Redesigning a nanobody against an ArsR-type domain

The target is the HTH arsR-type domain-containing protein from a Patescibacteria group organism, possibly one domain of a longer chain. ArsR-type domains are typically found in DNA-binding regulators.

Target sequence: MTKIKTSKQLERHFKGVANHRRIEILFLIQKLDGITLDEIAERIRCNIKTTSEHARRLTQAGLVNKRYQGREVAHSLSPYGKKFFSFIRTFSHS

The binder is a 114-residue nanobody, numbered here straight along its chain rather than by an antibody scheme.

Starting design: QVQLVESGGGLVQAEGSLRLSCLVSGDVFNILSMGWYRQAPGKQREFVARINSDDKLKYADSVRGRFTISKDNSKKTLYLQMGSLQPEDTAVYYCRLTSRGIYWGQGTQVTVSS

Structures and outcomes alike were computed, not measured; the binding effects are plausible, but they remain predictions.

The starting design sat on an acidic stretch of target helix (D38, E39, E42), the neighbouring loop from L32 to T36, and a strand carrying Q69 and E72. In the binder's CDR2, R50 formed salt bridges with the target's D38 and E72, K58 paired with D38, and S53 hydrogen-bonded to E42. In CDR3, R96 paired with E39 and hydrogen-bonded to the backbone of G34, T98 hydrogen-bonded to E39, and I102 lay against L32, G34 and I35. CDR1 added L32 against the target's E42, and S33 bonded to E39. From the framework, Y37 bonded to E72, and F47 shared a backbone hydrogen bond with Q69.

1. The first design combined R50K in CDR2 with T98V and I102V in CDR3. R50 had bridged D38 and E72, T98 had bonded to E39, and I102 had covered L32, G34 and I35. Consider the three together: they were predicted to improve binding, and this became the best design so far. K50 kept both salt bridges, added one to E39 and hydrogen-bonded to T36. V98 made only light contact with L32 and E39, while V102 kept just L32. Lysine's retained positive charge suits this acidic patch, which may have helped, but the three swaps were never separated.

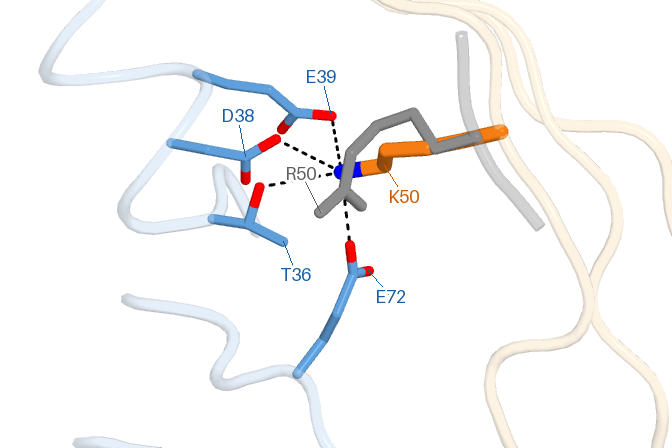
Close-up of R50K, with the old side chain in gray, the new one in orange and the target's T36, D38, E39 and E72 in blue. Dashes in these pictures mark polar contacts in a single prediction; the discussion ignores those that don't recur across predictions.

2. The next design carried K58F and V98I. In the best design so far, K58 in CDR2 formed a salt bridge with the target's E72, and V98 in CDR3 lightly touched L32 and E39. With both swaps made, binding to the target was predicted to be poorer, so neither was kept. F58 found no lasting partner. I98 gained a firmer hold on the target's L32, but R96 lost its hydrogen bond to the backbone of G34. Phenylalanine cannot replace lysine's charge, a likely part of the cost.

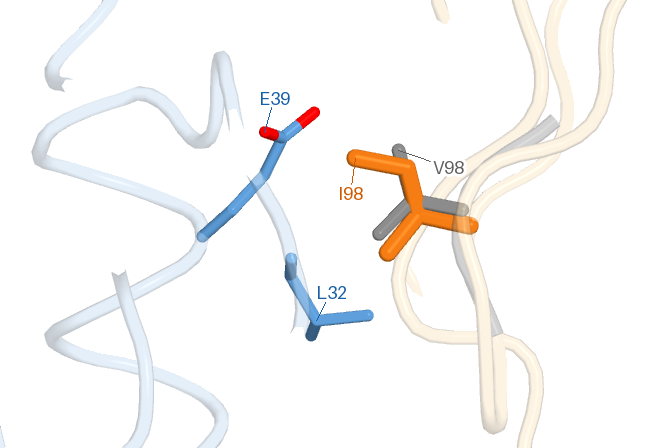
Close-up of V98I, with the target's L32 and E39.

3. This design took S53R and K58Y in CDR2 with V102R in CDR3. S53 had hydrogen-bonded to E42 through both backbone and side chain, K58 had bridged E72, and V102 had rested on the target's L32. Should these swaps be adopted, the model expected the target to be held much more weakly, and they were dropped. It gave no reliable placement for the variant, so its new contacts cannot be read. One plausible problem is the charge that V102R brings to a spot where valine had met a greasy leucine.

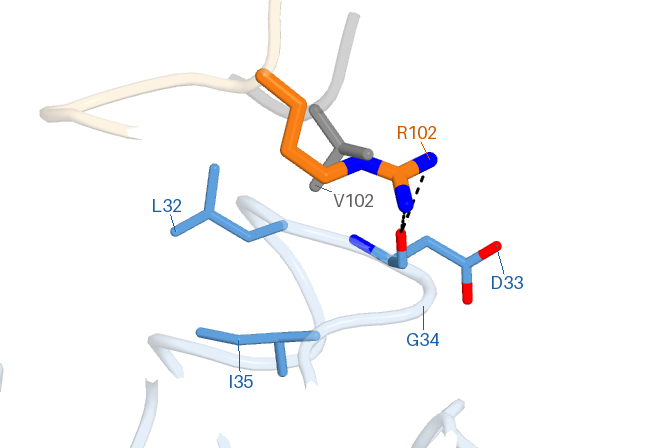
Close-up of V102R, with the target's L32, D33, G34 and I35.

4. Two neighbours in CDR3 changed here: V98I and S99T. V98 had made light contact with the target's L32 and E39, and S99 with L32 and R43. Compared with the best design so far, this variant was expected to bind the target more weakly, and it was set aside. I98 settled on L32 and T99 made a backbone hydrogen bond to R43, yet R96 again lost its bond to the backbone of G34. That loss may have outweighed the gains.

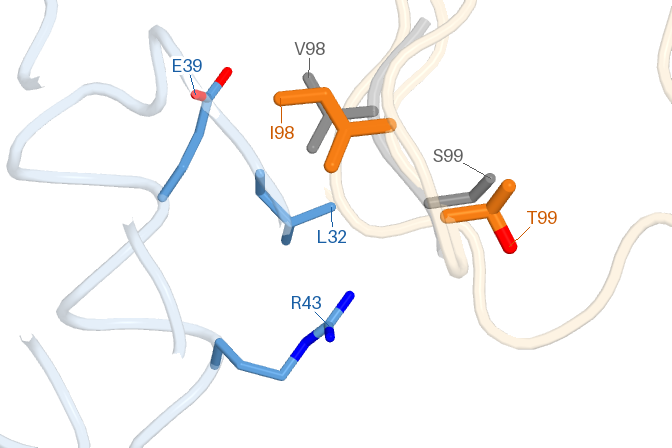
Close-up of V98I and S99T, with the target's L32, E39 and R43.

5. K58M in CDR2 was paired with R96Y in CDR3. K58 had bridged E72; R96 had bridged E39 and hydrogen-bonded to the backbone of G34. In the predictions, this design came out behind the best design so far, which stayed in place. The nanobody shifted to a different pose, where M58 lay against T36, Q69, E72 and A74, and Y96 stacked on E39 and hydrogen-bonded to it. Both swaps removed a positive charge facing acidic residues, which probably hurt.

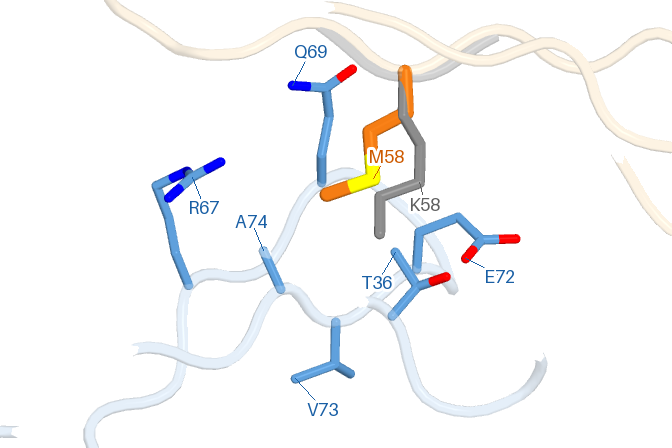
Close-up of K58M, with the old binder laid onto the new pose and the target's T36, R67, Q69, E72, V73 and A74.

6. L32D in CDR1 came with K50W in CDR2. The binder's L32 had nestled against E39, E42 and R43, while K50 had bridged D38, E39 and E72 and bonded to T36. Consider this pair: it was predicted to worsen binding greatly, and it was not carried forward. The modelled interface was too uncertain to interpret. Still, L32D put a negative charge near acidic residues, and K50W removed a positive one, so repulsion and lost pairing are reasonable suspects.

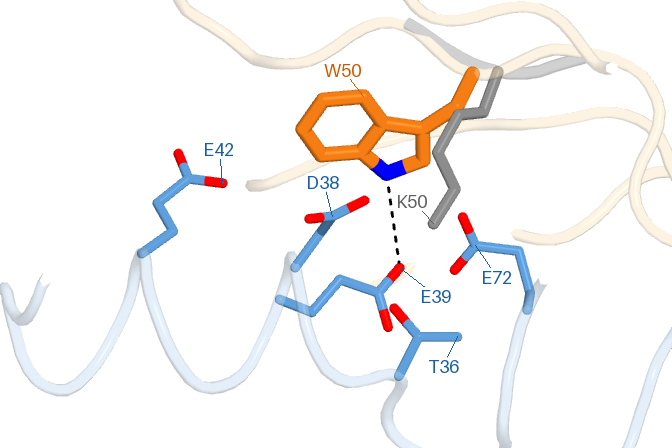
Close-up of K50W, with the target's T36, D38, E39, E42 and E72.

7. N52H in CDR2 was combined with R96K in CDR3. N52 had hydrogen-bonded to D38, and R96 had held E39 and the backbone of G34. With these swaps made, binding was predicted to be far poorer, and the best design so far was unchanged. No trustworthy set of contacts emerged. Lysine keeps arginine's charge but has fewer hydrogen-bonding groups, so charge alone may not be enough at 96; N52H could equally be to blame.

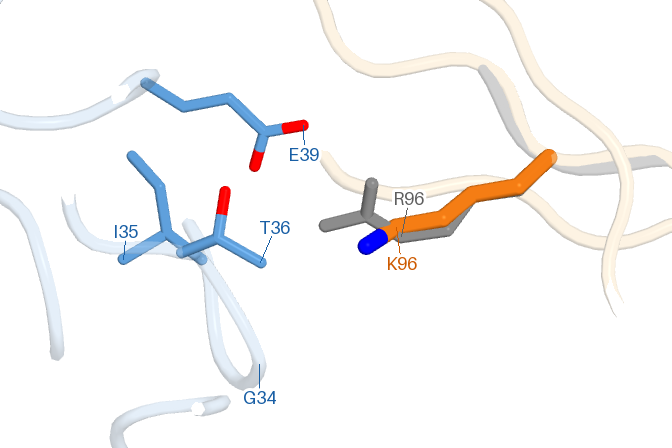
Close-up of R96K, with the variant laid onto the earlier design's pose and the target's G34, I35, T36 and E39.

8. Two CDR3 arginines changed: R96L and R100K. R96 had its salt bridge to E39 and its bond to G34, while R100 only grazed K31 and L32 of the target. Should both be adopted, the target was expected to be held far more weakly, so they were rejected. The model could not place this variant dependably. Leucine can neither pair with E39 nor hydrogen-bond through its side chain, making R96L the likelier source of trouble, though the pair was not split.

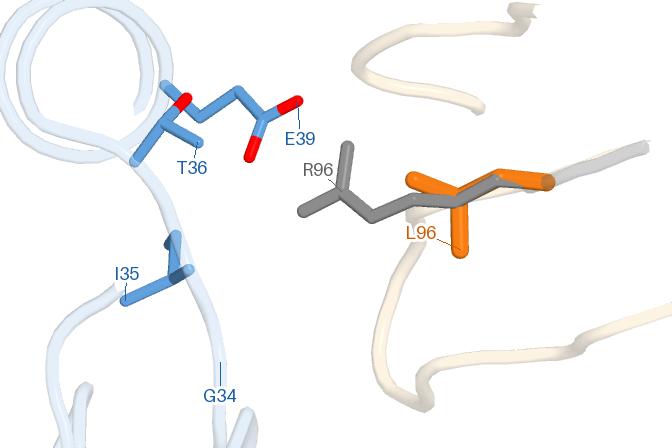
Close-up of R96L, with the variant laid onto the earlier design's pose and the target's G34, I35, T36 and E39.

9. Three adjacent CDR3 residues changed: S99T, R100T and G101D. All had made only light contacts, S99 with L32 and R43, R100 with K31 and L32, and G101 with L32. Against the best design so far, this variant was expected to bind much more weakly, and it went no further. T99 gained a backbone hydrogen bond to R43, and T100 and D101 still only brushed the target. Y37 lost its hydrogen bond to E72, but these modest changes do not explain so large a drop.

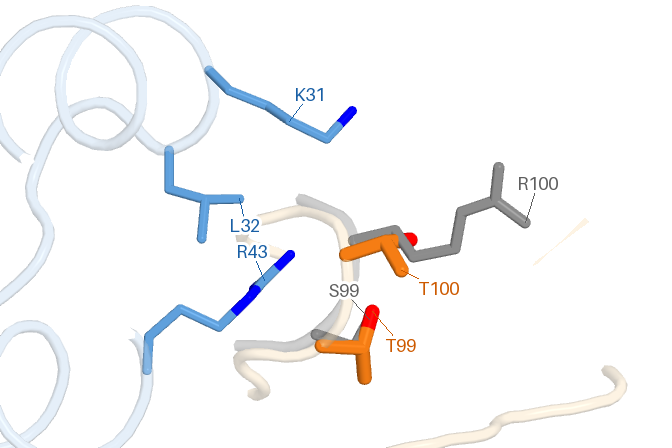
Close-up of S99T and R100T, with the target's K31, L32 and R43.

10. K58F returned, now with G101D. K58 had bridged E72, and G101 had lightly touched the target's L32. This design was predicted to fall far behind the best design so far, which was retained. F58 again lacked a steady partner, D101 skimmed K31 and L32, and F47 lost its backbone hydrogen bond with Q69. R100 also came close to K31, placing two positive charges together. Losing lysine's charge at 58 probably contributed, but the share owed to each swap is unknown.

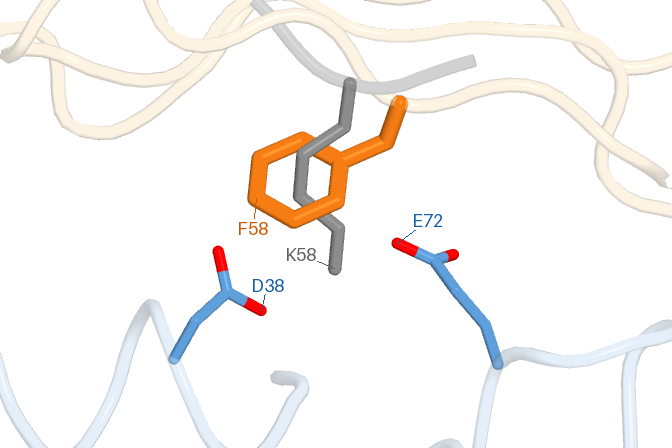
Close-up of K58F, with the target's D38 and E72.

11. CDR2 received two tyrosines, K50Y and N52Y. K50 had bridged D38, E39 and E72 and bonded to T36; N52 had hydrogen-bonded to D38. Consider the double swap: it was predicted to worsen binding greatly, and it was discarded. The resulting pose was too doubtful to describe. Tyrosine can hydrogen-bond but lacks lysine's positive charge, a probable handicap opposite three acidic residues.

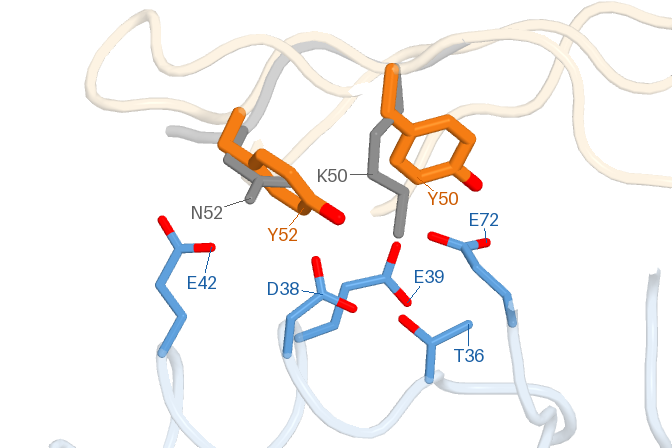
Close-up of K50Y and N52Y, with the variant laid onto the earlier design's pose and the target's T36, D38, E39, E42 and E72.

12. L32I in CDR1, Y59L in CDR2 and S99G in CDR3 were made together. The binder's L32 had covered E39, E42 and R43, Y59 had no steady contact, and S99 touched L32 and R43 lightly. With all three made, binding was predicted to be comparable, and the best design so far stayed as it was. I32 kept E39 and E42, L59 grazed R71, and G99 made a backbone hydrogen bond to R43. Y37 and S53 each lost a hydrogen bond. Isoleucine's similar size and greasiness may explain why position 32 tolerated it.

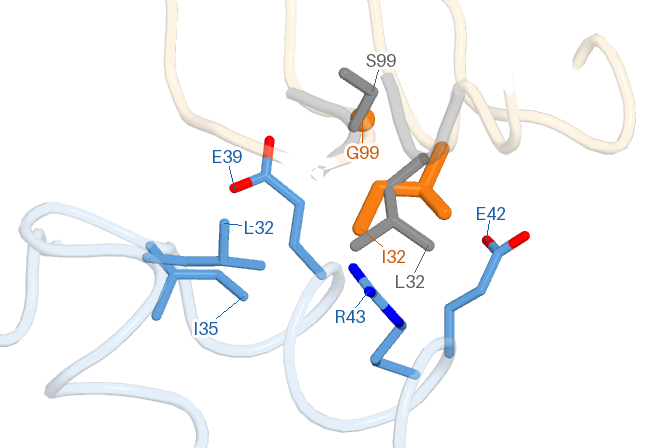
Close-up of L32I and S99G, with the target's L32, I35, E39, E42 and R43.

13. This design joined S33V in CDR1 to S99R and V102I in CDR3. S33 had hydrogen-bonded to E39, S99 had lightly touched L32 and R43, and V102 had rested on L32. Should these be adopted, the target was expected to be held more weakly, so none was kept. V33 stayed against E39 without the hydrogen bond, R99 made a backbone bond to R43, and I102 reached I35 as well as L32. S53 lost its backbone bond to E42. Valine's inability to hydrogen-bond through its side chain is a plausible cost.

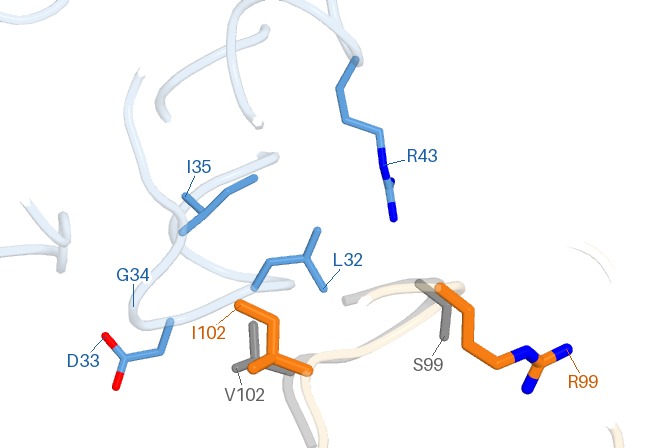
Close-up of V102I and S99R, with the target's L32, D33, G34, I35 and R43.

14. S99D and G101I changed two lightly engaged CDR3 positions; S99 had brushed L32 and R43, and G101 had brushed L32. Compared with the best design so far, this variant was expected to bind more weakly, and it was not adopted. D99 and I101 still made only glancing contacts, the latter now including K31, while V98 settled more firmly on L32. Nothing in these contacts accounts for the decline.

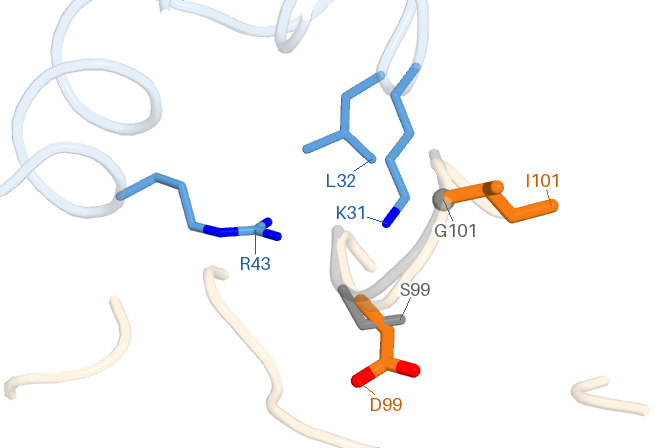
Close-up of S99D and G101I, with the target's K31, L32 and R43.

15. Y59F in CDR2 was paired with S99T in CDR3. Y59 had no steady target contact, and S99 had only touched L32 and R43. In the predictions, this design came out level with the best design so far, which was left in place. F59 gained a backbone hydrogen bond to R71 and T99 one to R43, while Y37 lost its bond to E72. Those gains and that loss may have roughly cancelled.

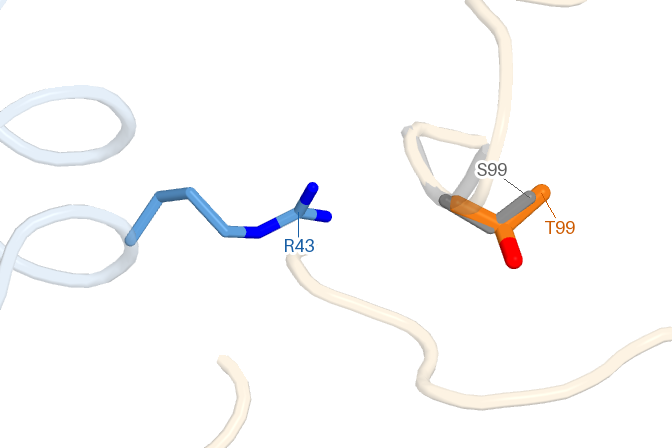
Close-up of S99T, with the target's R43.

16. D54R in CDR2 was joined by R100Q in CDR3. D54 had lightly touched E42, and R100 had lightly touched K31 and L32. Consider the two together: they were predicted to improve binding, and both were carried forward in a new best design so far. Each new residue touched the same target residues as before, just as lightly. The charges offer a possible reason: D54R replaced a negative charge near acidic E42 with a positive one, and R100Q removed a positive charge near K31.

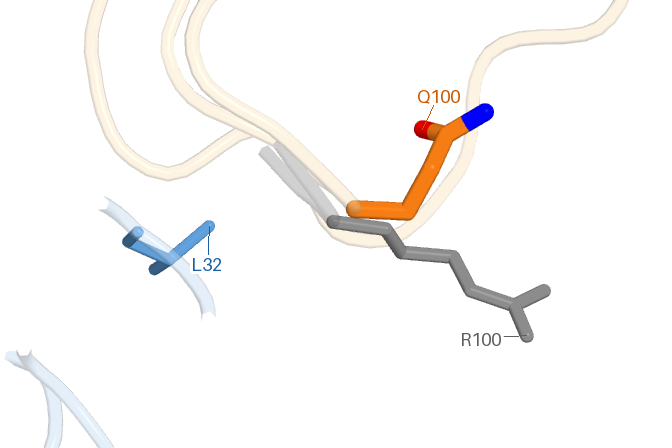
Close-up of R100Q, with the target's L32.

17. S33K in CDR1 came with V98R and V102F in CDR3. S33 had hydrogen-bonded to E39, V98 had skimmed L32 and E39, and V102 had rested on L32. With these made, binding was predicted to be far poorer, and the design from the previous paragraph was kept. The variant's placement was unreliable. Three changes in side-chain size, two of them adding charge, may have been more than this close-fitting region could absorb.

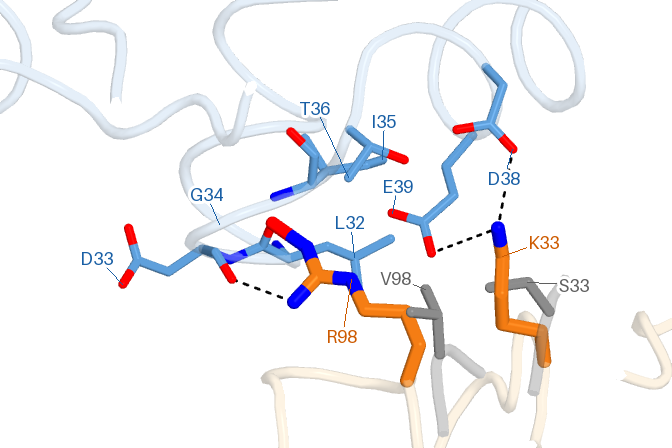
Close-up of V98R and S33K, with the target's L32, D33, G34, I35, T36, D38 and E39.

18. K50N and K58R in CDR2 were combined with R96A in CDR3. K50 had bridged D38, E39 and E72, K58 had bridged E72, and R96 had held E39 and the backbone of G34. Should these be adopted, the target was expected to be held far more weakly, and they were refused. No dependable interface was modelled. K50N and R96A removed two positive charges that had faced acidic residues, a likely cause; K58R preserved its charge, so its own effect is unclear.

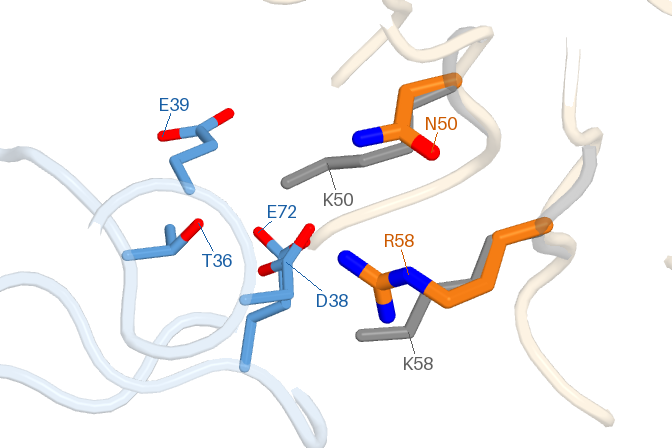
Close-up of K58R and K50N, with the variant laid onto the earlier design's pose and the target's T36, D38, E39 and E72.

The overall best was therefore the design carrying R50K, T98V, I102V, D54R and R100Q, predicted to bind far better than the starting design, with a confidently modelled interface.

Final design: QVQLVESGGGLVQAEGSLRLSCLVSGDVFNILSMGWYRQAPGKQREFVAKINSRDKLKYADSVRGRFTISKDNSKKTLYLQMGSLQPEDTAVYYCRLVSQGVYWGQGTQVTVSS

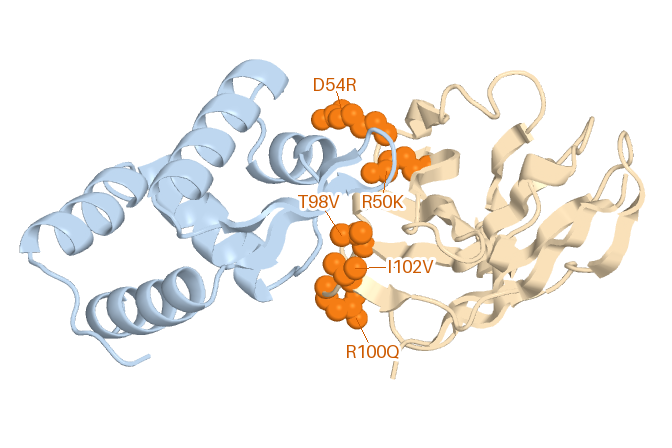
The whole final complex, with the target in pale blue, the binder in pale orange and the side chains that differ from the start as orange spheres.

The predictions favor a binder that meets this target's acidic surface with well-placed positive charge. Lysine at 50 faces D38, E39 and E72; replacing it with tryptophan, tyrosine or asparagine always accompanied a large predicted loss. Lysine at 58 pairs with E72, and every design that changed it fell behind, even the one with arginine, though always alongside other swaps. Arginine at 96 serves both E39 and the backbone of G34, and no design replacing it, even with lysine, held its ground.

Around these charges, the predictions favor small polar residues at 33 and 53, which hydrogen-bond to E39 and E42, and asparagine at 52. At binder position 32, a greasy side chain suits the site: isoleucine was tolerated in company, while aspartate appeared in a much weaker design. Valine at 102 fits against the target's L32; arginine, isoleucine and phenylalanine there all came in losing combinations. Valine at 98 is also best left alone, since both designs with isoleucine lost R96's bond to G34.

The edge of CDR3 calls for more caution. Position 99 accepted glycine or threonine in designs that stayed level, but glycine at 101 is worth keeping, as aspartate and isoleucine both accompanied losses. Arginine at 54 and glutamine at 100 came through only as a pair, so their separate merits remain open. Above all, the predictions advise against removing positive charge opposite D38, E39 and E72, or placing negative charge beside them.